The target is a sigma factor from Streptomyces, possibly a single domain of it.

Target sequence: MTSDEALIRTLYAEHGKALLSYATRLSGDREVAEDVVQETLIRAWRQPEAMANPAMSRRGWLLTVVRDTVIDRFRAEPARSR

Starting nanobody, numbered sequentially along the chain: QVQLQESGGGLVQAGGSLRLSCAASGGITNLPIMGWFRQAPGKEREFVAASVWSDGSTYYADSVRGRFTISRDNAKNTVYLEMNSLKPEDTAVYYCAAVLLPISNRRNPRRYYFWGQGTQVTVSS

In silico complex, binder last:
């Protein structure tokens, strides 16, 4: 069991509901929100040094990544197919 | 980085059986949902089966229900697909897929973040 795995599970347990709620409000789509939160936690897992920025809390960083990820998806797929 | 590796594909006669395996590796274990999709030439990738880690629930496409069985070995972080009573229509590349977090609408391939390279299953008549 790695420390990276523990980080992702801890972040999801502590912040998952808040991140999902925020992503849903931003995207208007629960499925998009679920995907965004997954991408956000993967980014945190791959960039642990970014989580150590003293100017920003973990929650603040995660919420910023959520917003940026929704914006990126909005830019890349203005119309979705099923 | 999560990696999925399928094995067990091959050529089999109609009515026969195959067992596919998919092992997950790369530093994250206990993936909440692991499943199987398939893609025949000229068709879109379609759902086959999924297994939910937390409660052991399983889900199947109607076309395979009663013939295919998905199972999971959480200690090995591996999912299996037992395919029985195979038909030529089951011929496809079979892909293992997974997500890091629980999701709704787990039949939609666009919802899965991690994918294997695929294994060919060919069912001759």
């Amino acid at each position: 069991m790695t420390s990276d795995e523990a980080l992702i599970r801890t972040l999801y347990a502590e912040h998952g509901k808040a991140l999902l709620s925020y992503a849903t409000r931003l995207s208007g789509d629960r499925e998009v929100a679920e995907d965004v939160v997954q991408e956000t936690l993967i980014r945190a897992w791959r960039q642990p040094e970014a989580m150590a920025n003293p100017a920003m809390s973990r929650r603040g960083w995660l919420l910023t990544v959520v917003r940026d990820t929704v914006i990126d998806r909005f830019r890349a797929e203005p119309a979705r197919s099923r | 980085q999560v990696q999925l590796q399928e094995s067990g594909g091959g050529l089999v006669q109609a009515g026969g059986s195959l067992r596919l395996s998919c092992a997950a590796s790369g530093g994250i274990t206990n993936l909440p949902i692991m499943g199987w999709f398939r893609q025949a030439p000229g068709k879109e990738r379609e759902f086959v089966a999924a297994s939910v880690w937390s409660d052991g629930s399983t889900y199947y496409a109607d076309s395979v229900r009663g013939r295919f069985t998905i199972s999971r070995d959480n200690a090995k972080n591996t999912v299996y697909l037992e395919m029985n009573s195979l038909k030529p229509e089951d011929t496809a590349v079979y892909y293992c897929a997974a997500v890091l977090l629980p999701i709704s609408n787990r039949r939609n391939p666009r919802r899965y973040y991690f994918w294997g390279q695929g294994t060919q299953v060919t069912v001759s008549s």

All structures and binding effects described here come from computational prediction, with no laboratory measurement behind them.

The first variant makes two edits in the binder's CDR3, L100Y and F114P. Leu100 packs against target Ile8, Gln38 and Ile42 and hydrogen-bonds to Gln38 through its backbone, while Phe114 only grazes Ile42. The pair is predicted to weaken binding, and no reliable complex emerges. Tyrosine may crowd the leucine's site, or proline may distort the loop's base.

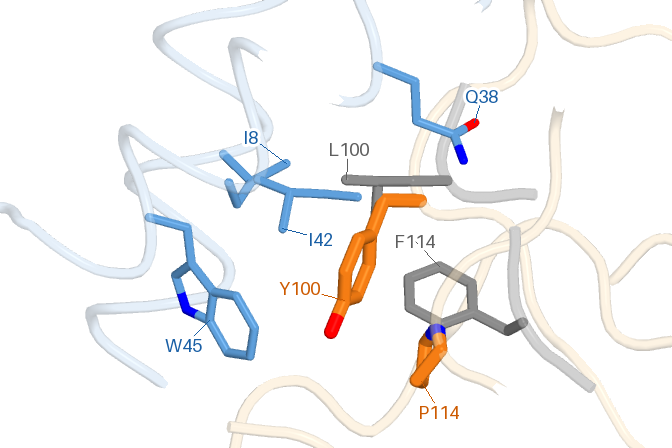
L100Y and F114P near target Ile8, Gln38, Ile42 and Trp45, with old side chains gray, new ones orange and target residues blue. Each close-up shows one of several predicted models, with close polar atoms joined by dashes; the text follows the consensus of the predictions, so the two can differ.

Next come G27A in CDR1, where glycine's backbone hydrogen-bonds to target Thr2, and W53R in CDR2, where tryptophan has no lasting contact. This variant is predicted to improve binding and becomes the running best. Ala27 keeps the bond and packs against target Asp4 and Trp45, while binder Ile28 and Asn30 engage target Glu5 as Thr29 loses hydrogen bonds. Arg53 stays clear of the target, so alanine's methyl group is the likelier contributor, though it is not tested alone.

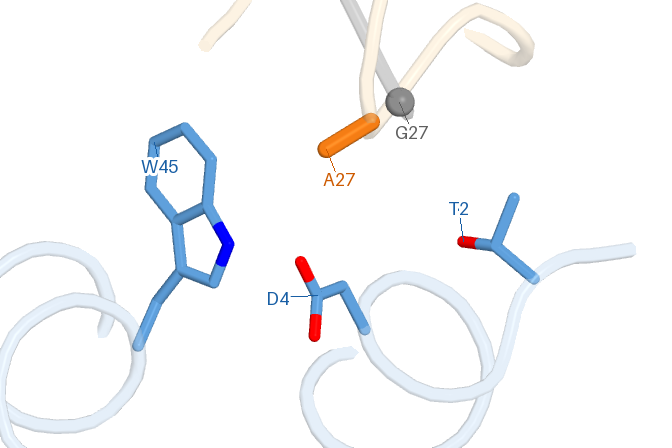
G27A beside target Thr2, Asp4 and Trp45.

L101F and S104Q alter CDR3. Leu101 nestles among target Tyr12, Val37, Gln38 and Leu41, and Ser104 hydrogen-bonds to target Glu34 through both backbone and side chain. Together the edits are predicted to impair binding, leaving the binder's position uncertain. Either larger side chain could disturb a close fit.

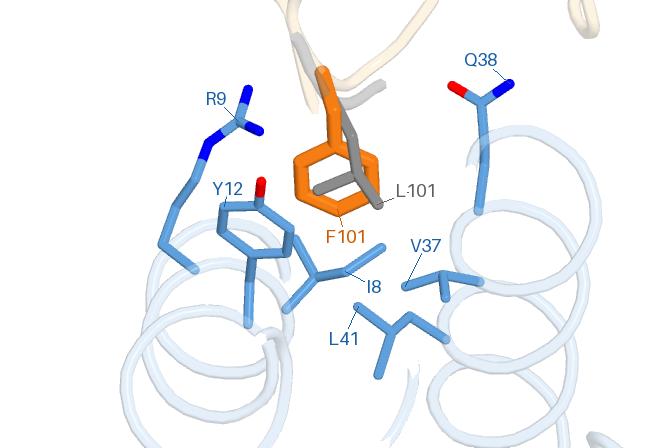
L101F among target Tyr12, Val37, Gln38 and Leu41.

S104R replaces the same serine, and R111N removes a CDR3 arginine that forms salt bridges with target Glu31, Glu34 and Asp35. Binding is predicted to weaken greatly, with no dependable pose. Asparagine cannot supply those bridges, and an arginine at 104 apparently does not compensate.

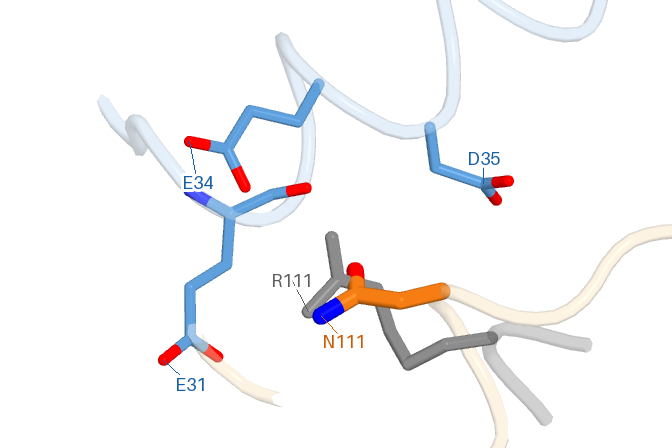
R111N facing target Glu31, Glu34 and Asp35.

Another CDR3 variant joins N105D with R110M. Asn105 hydrogen-bonds to target Glu31, whereas Arg110 has no persistent partner. The edits are predicted to impair binding severely, and the complex cannot be placed with confidence. Both make the loop more negative near an acidic surface, which may matter in combination.

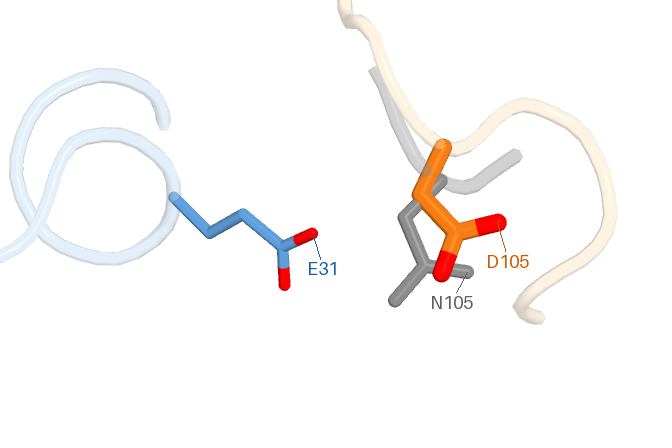
N105D next to target Glu31.

N30H, P102Y, S104K and Y113F arrive together. On the target, Asn30 contacts Glu5, Pro102 rests on Tyr12, Ser104 holds Glu34, and Tyr113 packs on Ile42 while hydrogen-bonding to Arg46. The set is predicted to weaken binding sharply and yields no trustworthy structure. Lost hydroxyl groups or a reshaped CDR3 could be responsible.

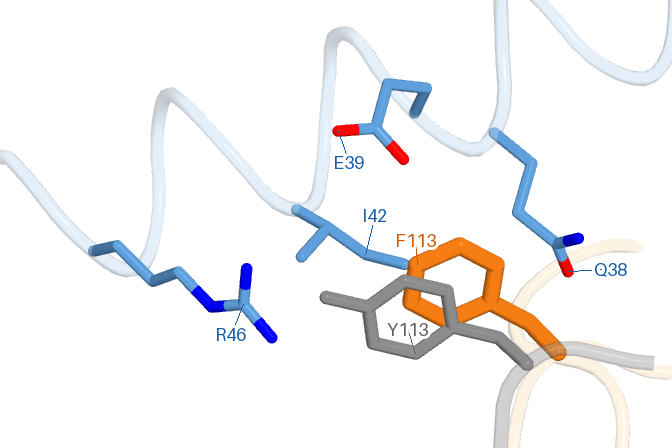
Y113F near target Gln38, Glu39, Ile42 and Arg46.

T29H changes a CDR1 threonine that now just brushes target Glu5, and Y113K replaces the tyrosine contacting target Ile42 and Arg46. Predicted binding is essentially unchanged, and the running best stays. His29 gains a backbone hydrogen bond to Glu5, but binder Ala27 leaves target Trp45. Lys113 packs on target Gln38, near the like charge of Arg73 and without a salt bridge. Gains and losses seem to cancel.

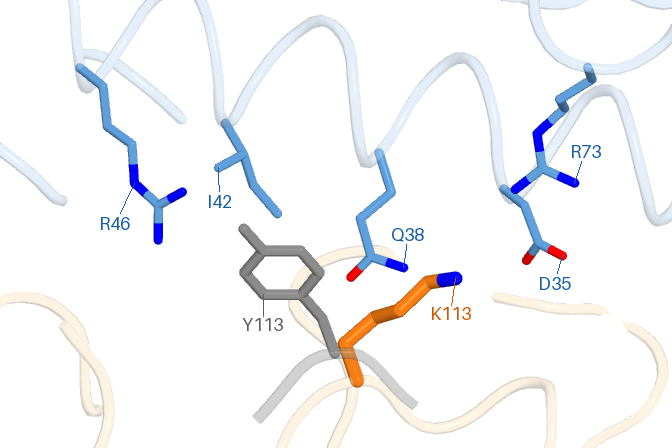
Y113K with target Asp35, Gln38, Ile42, Arg46 and Arg73.

The next variant repeats T29H and Y113K and adds V99P and N105D in CDR3. Val99 scarcely reaches target Gln38, and Asn105 hydrogen-bonds to target Glu31. This combination is predicted to strengthen binding greatly, and all four edits enter the running best. Lys113 now forms salt bridges with target Asp35 and Glu39 and packs on Gln38 and Ile42. Comparison with the previous variant points to V99P, N105D or both as the difference. Pro99 still hardly touches the target but may shape the loop so that the lysine reaches its partners. Asp105 lies near the like charges of target Glu31 and Glu34, so its contacts explain no gain.

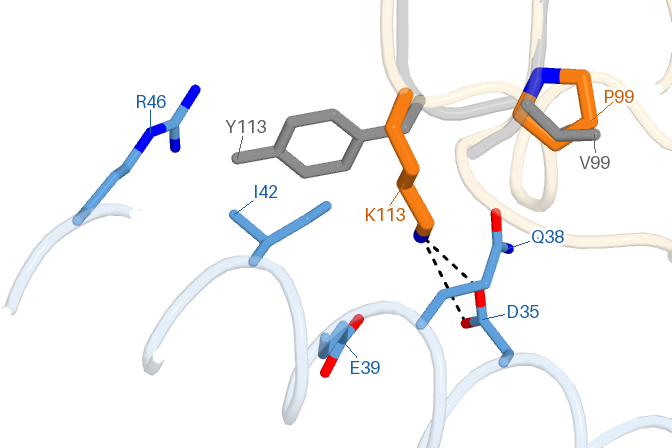
Y113K and V99P near target Asp35, Gln38, Glu39 and Ile42.

A27L enlarges the alanine touching target Thr2 and Asp4, and K113T replaces the lysine bridging target Asp35 and Glu39. These edits are predicted to impair binding heavily, with no credible docking. Threonine is too short and uncharged to preserve the bridges, and leucine may also crowd CDR1.

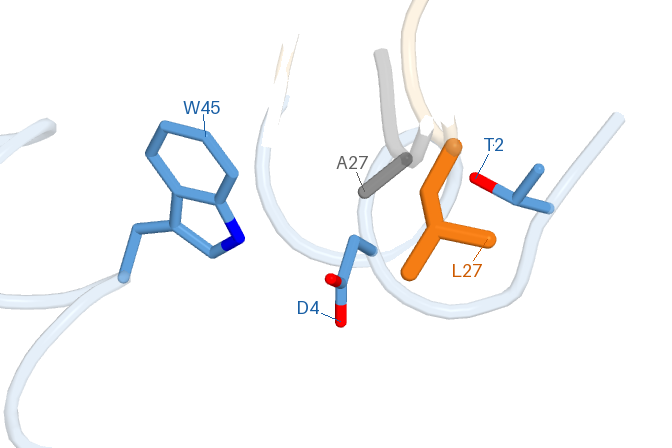
A27L laid onto the earlier design's pose, beside target Thr2, Asp4 and Trp45.

In CDR1, N30S shortens an asparagine that packs on and hydrogen-bonds to target Glu5, and L31F changes a leucine without a steady partner. The pair is predicted to improve binding and is carried into the running best. Ser30 retains only the backbone bond, and Phe31 makes no stable target contact. The contacts do not explain the gain, which might come from the loop's own conformation.

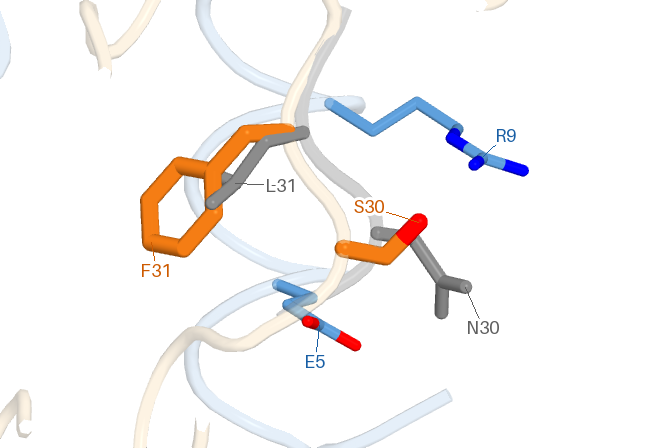
N30S and L31F near target Glu5 and Arg9.

G26F replaces a CDR1 glycine that skims target Thr2, while L101T replaces the leucine seated among target Tyr12, Val37, Gln38 and Leu41. The variant is predicted to weaken binding. Phe26 packs on target Asp4, Glu5 and Trp45, but binder Ala27 loses its contacts, and Thr101 keeps only Tyr12. The new ring probably cannot repay those losses.

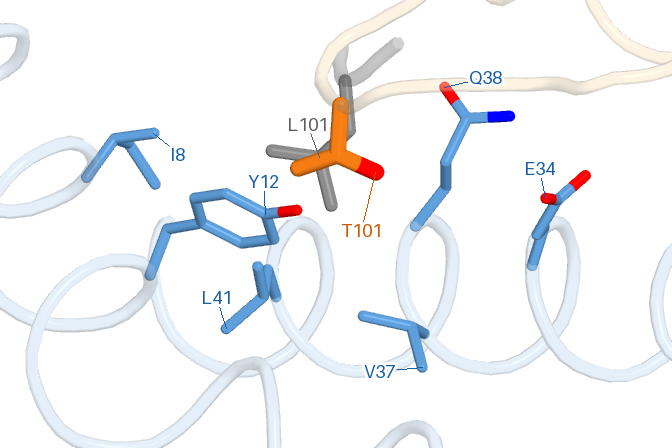
L101T among target Tyr12, Val37, Gln38 and Leu41.

S104Q returns with K113N, changing the serine bonded to target Glu34 and the lysine paired with target Asp35 and Glu39. They are predicted to impair binding substantially. Gln104 has no lasting contact, and Asn113 still packs on target Gln38 and Ile42 but forms no salt bridges. Packing alone seems a poor substitute for these polar anchors.

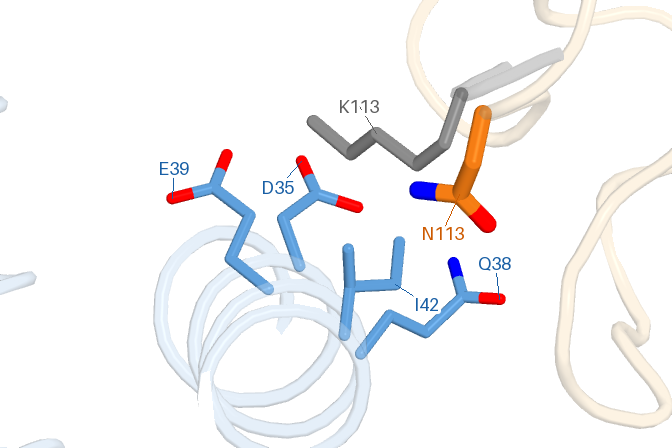
K113N beside target Asp35, Gln38, Glu39 and Ile42.

H29Y, L100F, D105Y and F114Y each install an aromatic side chain. The outgoing residues contact the target as follows: His29 at Glu5, Leu100 at Ile8, Gln38, Leu41 and Ile42, Asp105 at Glu31, and Phe114 at Trp45. The set is predicted to weaken binding considerably, and no pose is convincing. Crowding at 100 is plausible, but cannot be separated from the other edits.

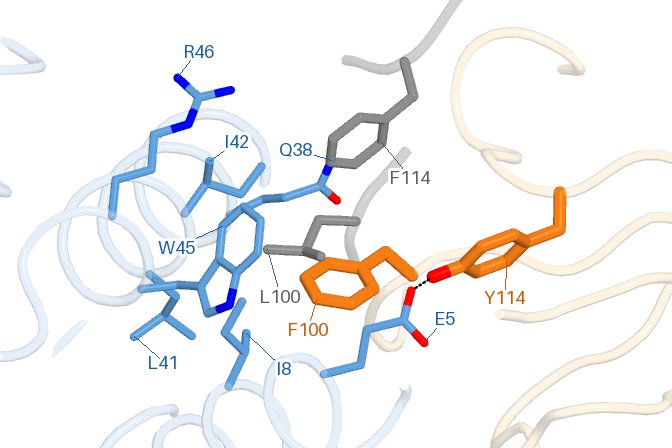
L100F and F114Y near target Ile8, Leu41, Ile42 and Trp45.

S30K and S104D replace serines that hydrogen-bond to target Glu5 and Glu34, respectively. The variant is predicted to impair binding markedly. Lys30 keeps the backbone bond and adds packing on Glu5, but Asp104 loses hold of the target. Repulsion may contribute, although neutral and positive replacements at 104 also appear only in poorer variants, suggesting that serine's small size and hydroxyl matter.

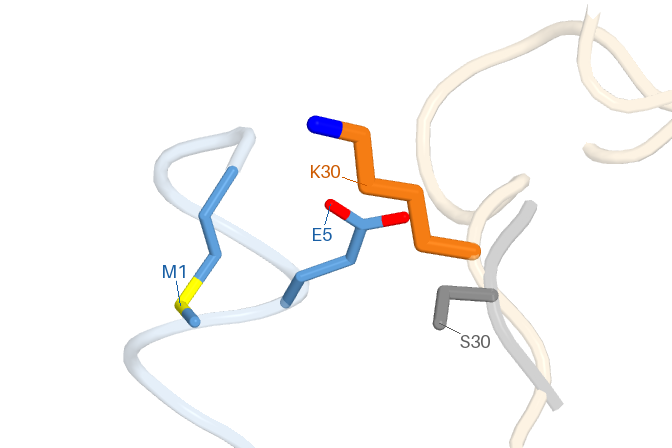
S30K near target Met1 and Glu5.

A27G, H29T and D105N restore starting residues, alongside P102I. On the target, Ala27 touches Thr2 and Asp4, His29 bonds to Glu5, Asp105 lies against Glu31, and Pro102 rests on Tyr12. These edits are predicted to weaken binding. Gly27 loses Asp4 and Ile102 loses Tyr12, which may outweigh Thr29's extra bond to Glu5 and the relief of charge repulsion at 105.

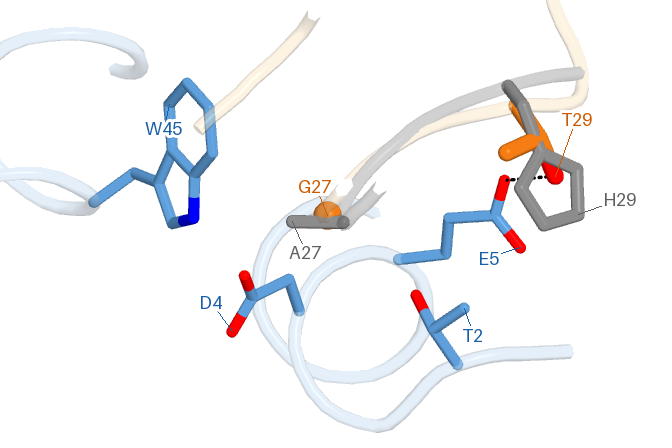
A27G and H29T with target Thr2, Asp4, Glu5 and Trp45.

L100M, I103P, D105L and F114D all fall in CDR3. Leu100 packs on target Ile8, Leu41 and Ile42, Ile103 grazes Glu34 and Gln38, Asp105 touches Glu31, and Phe114 lies on Trp45. The combination is predicted to impair binding severely, and the complex is left unresolved. Proline may bend the loop, and aspartate poorly replaces a ring against tryptophan.

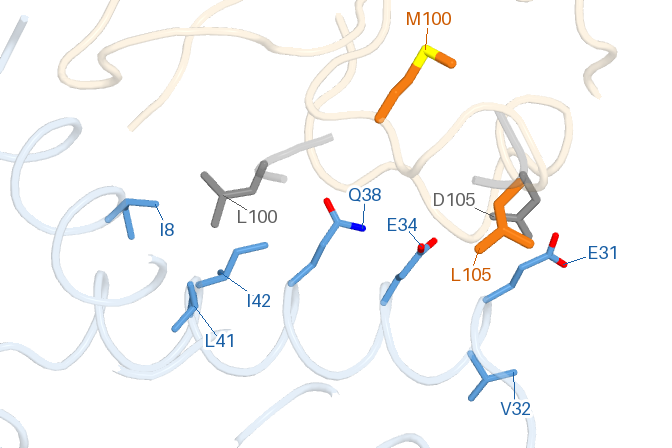
L100M and D105L laid onto the earlier design's pose, near target Ile8, Glu31, Glu34, Leu41 and Ile42.

I28M, L100E, L101D and D105L form another variant. Ile28 in CDR1 packs on target Glu5 and Trp45, the two leucines cover the target's hydrophobic patch, and Asp105 touches target Glu31. Binding is predicted to weaken greatly, with no settled pose. Placing two carboxylates on a nonpolar patch bordered by acidic residues is the likeliest cause.

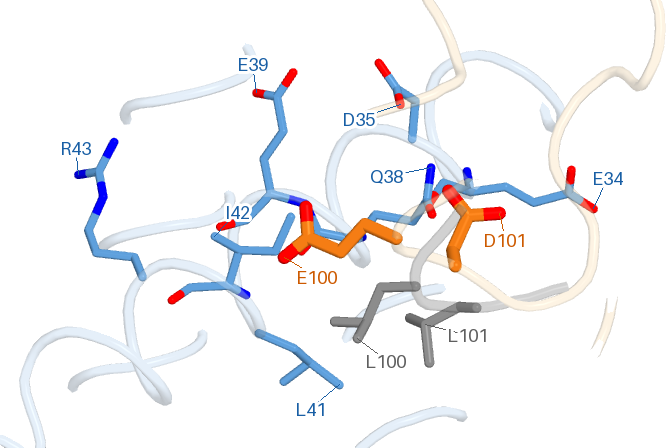
L101D and L100E laid onto the earlier design's pose, near target Glu34, Gln38, Leu41 and Ile42.

The overall best design carries G27A, T29H, N30S, L31F, W53R, V99P, N105D and Y113K. Its modelled interface is confident, and it is predicted to bind far more strongly than the starting nanobody.

Final sequence: QVQLQESGGGLVQAGGSLRLSCAASGAIHSFPIMGWFRQAPGKEREFVAASVRSDGSTYYADSVRGRFTISRDNAKNTVYLEMNSLKPEDTAVYYCAAPLLPISDRRNPRRYKFWGQGTQVTVSS

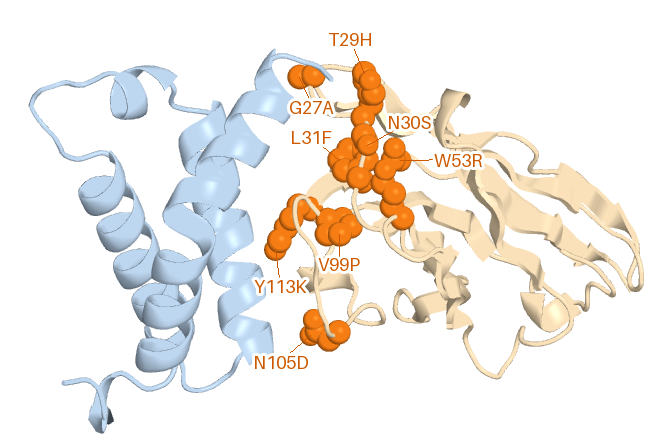
The whole final complex, with the target pale blue, the binder pale orange and side chains that differ from the start as orange spheres.

The predictions favor a compact hydrophobic CDR3 core. Binder Leu100 and Leu101 cover target Ile8, Tyr12, Val37, Leu41 and Ile42 while their backbones bond to Gln38, and binder Pro102 rests on Tyr12. Along the target's acidic face, they favor serine at 104 for Glu34 and long positive side chains at 111 and 113 for Asp35, with Lys113 also reaching Glu39. That lysine pays off in the company of Pro99 and Asp105. In CDR1, they favor a small alanine at 27 and backbone bonds from 29 and 30 to target Glu5, while binder Ile28 and Phe114 cover target Trp45.

The predictions argue against aromatic or acidic residues at 100 and 101, polar shortening at 101, replacing Ser104, and removing the charge at 111 or 113. Every variant combines edits, so these preferences are inferences from combinations.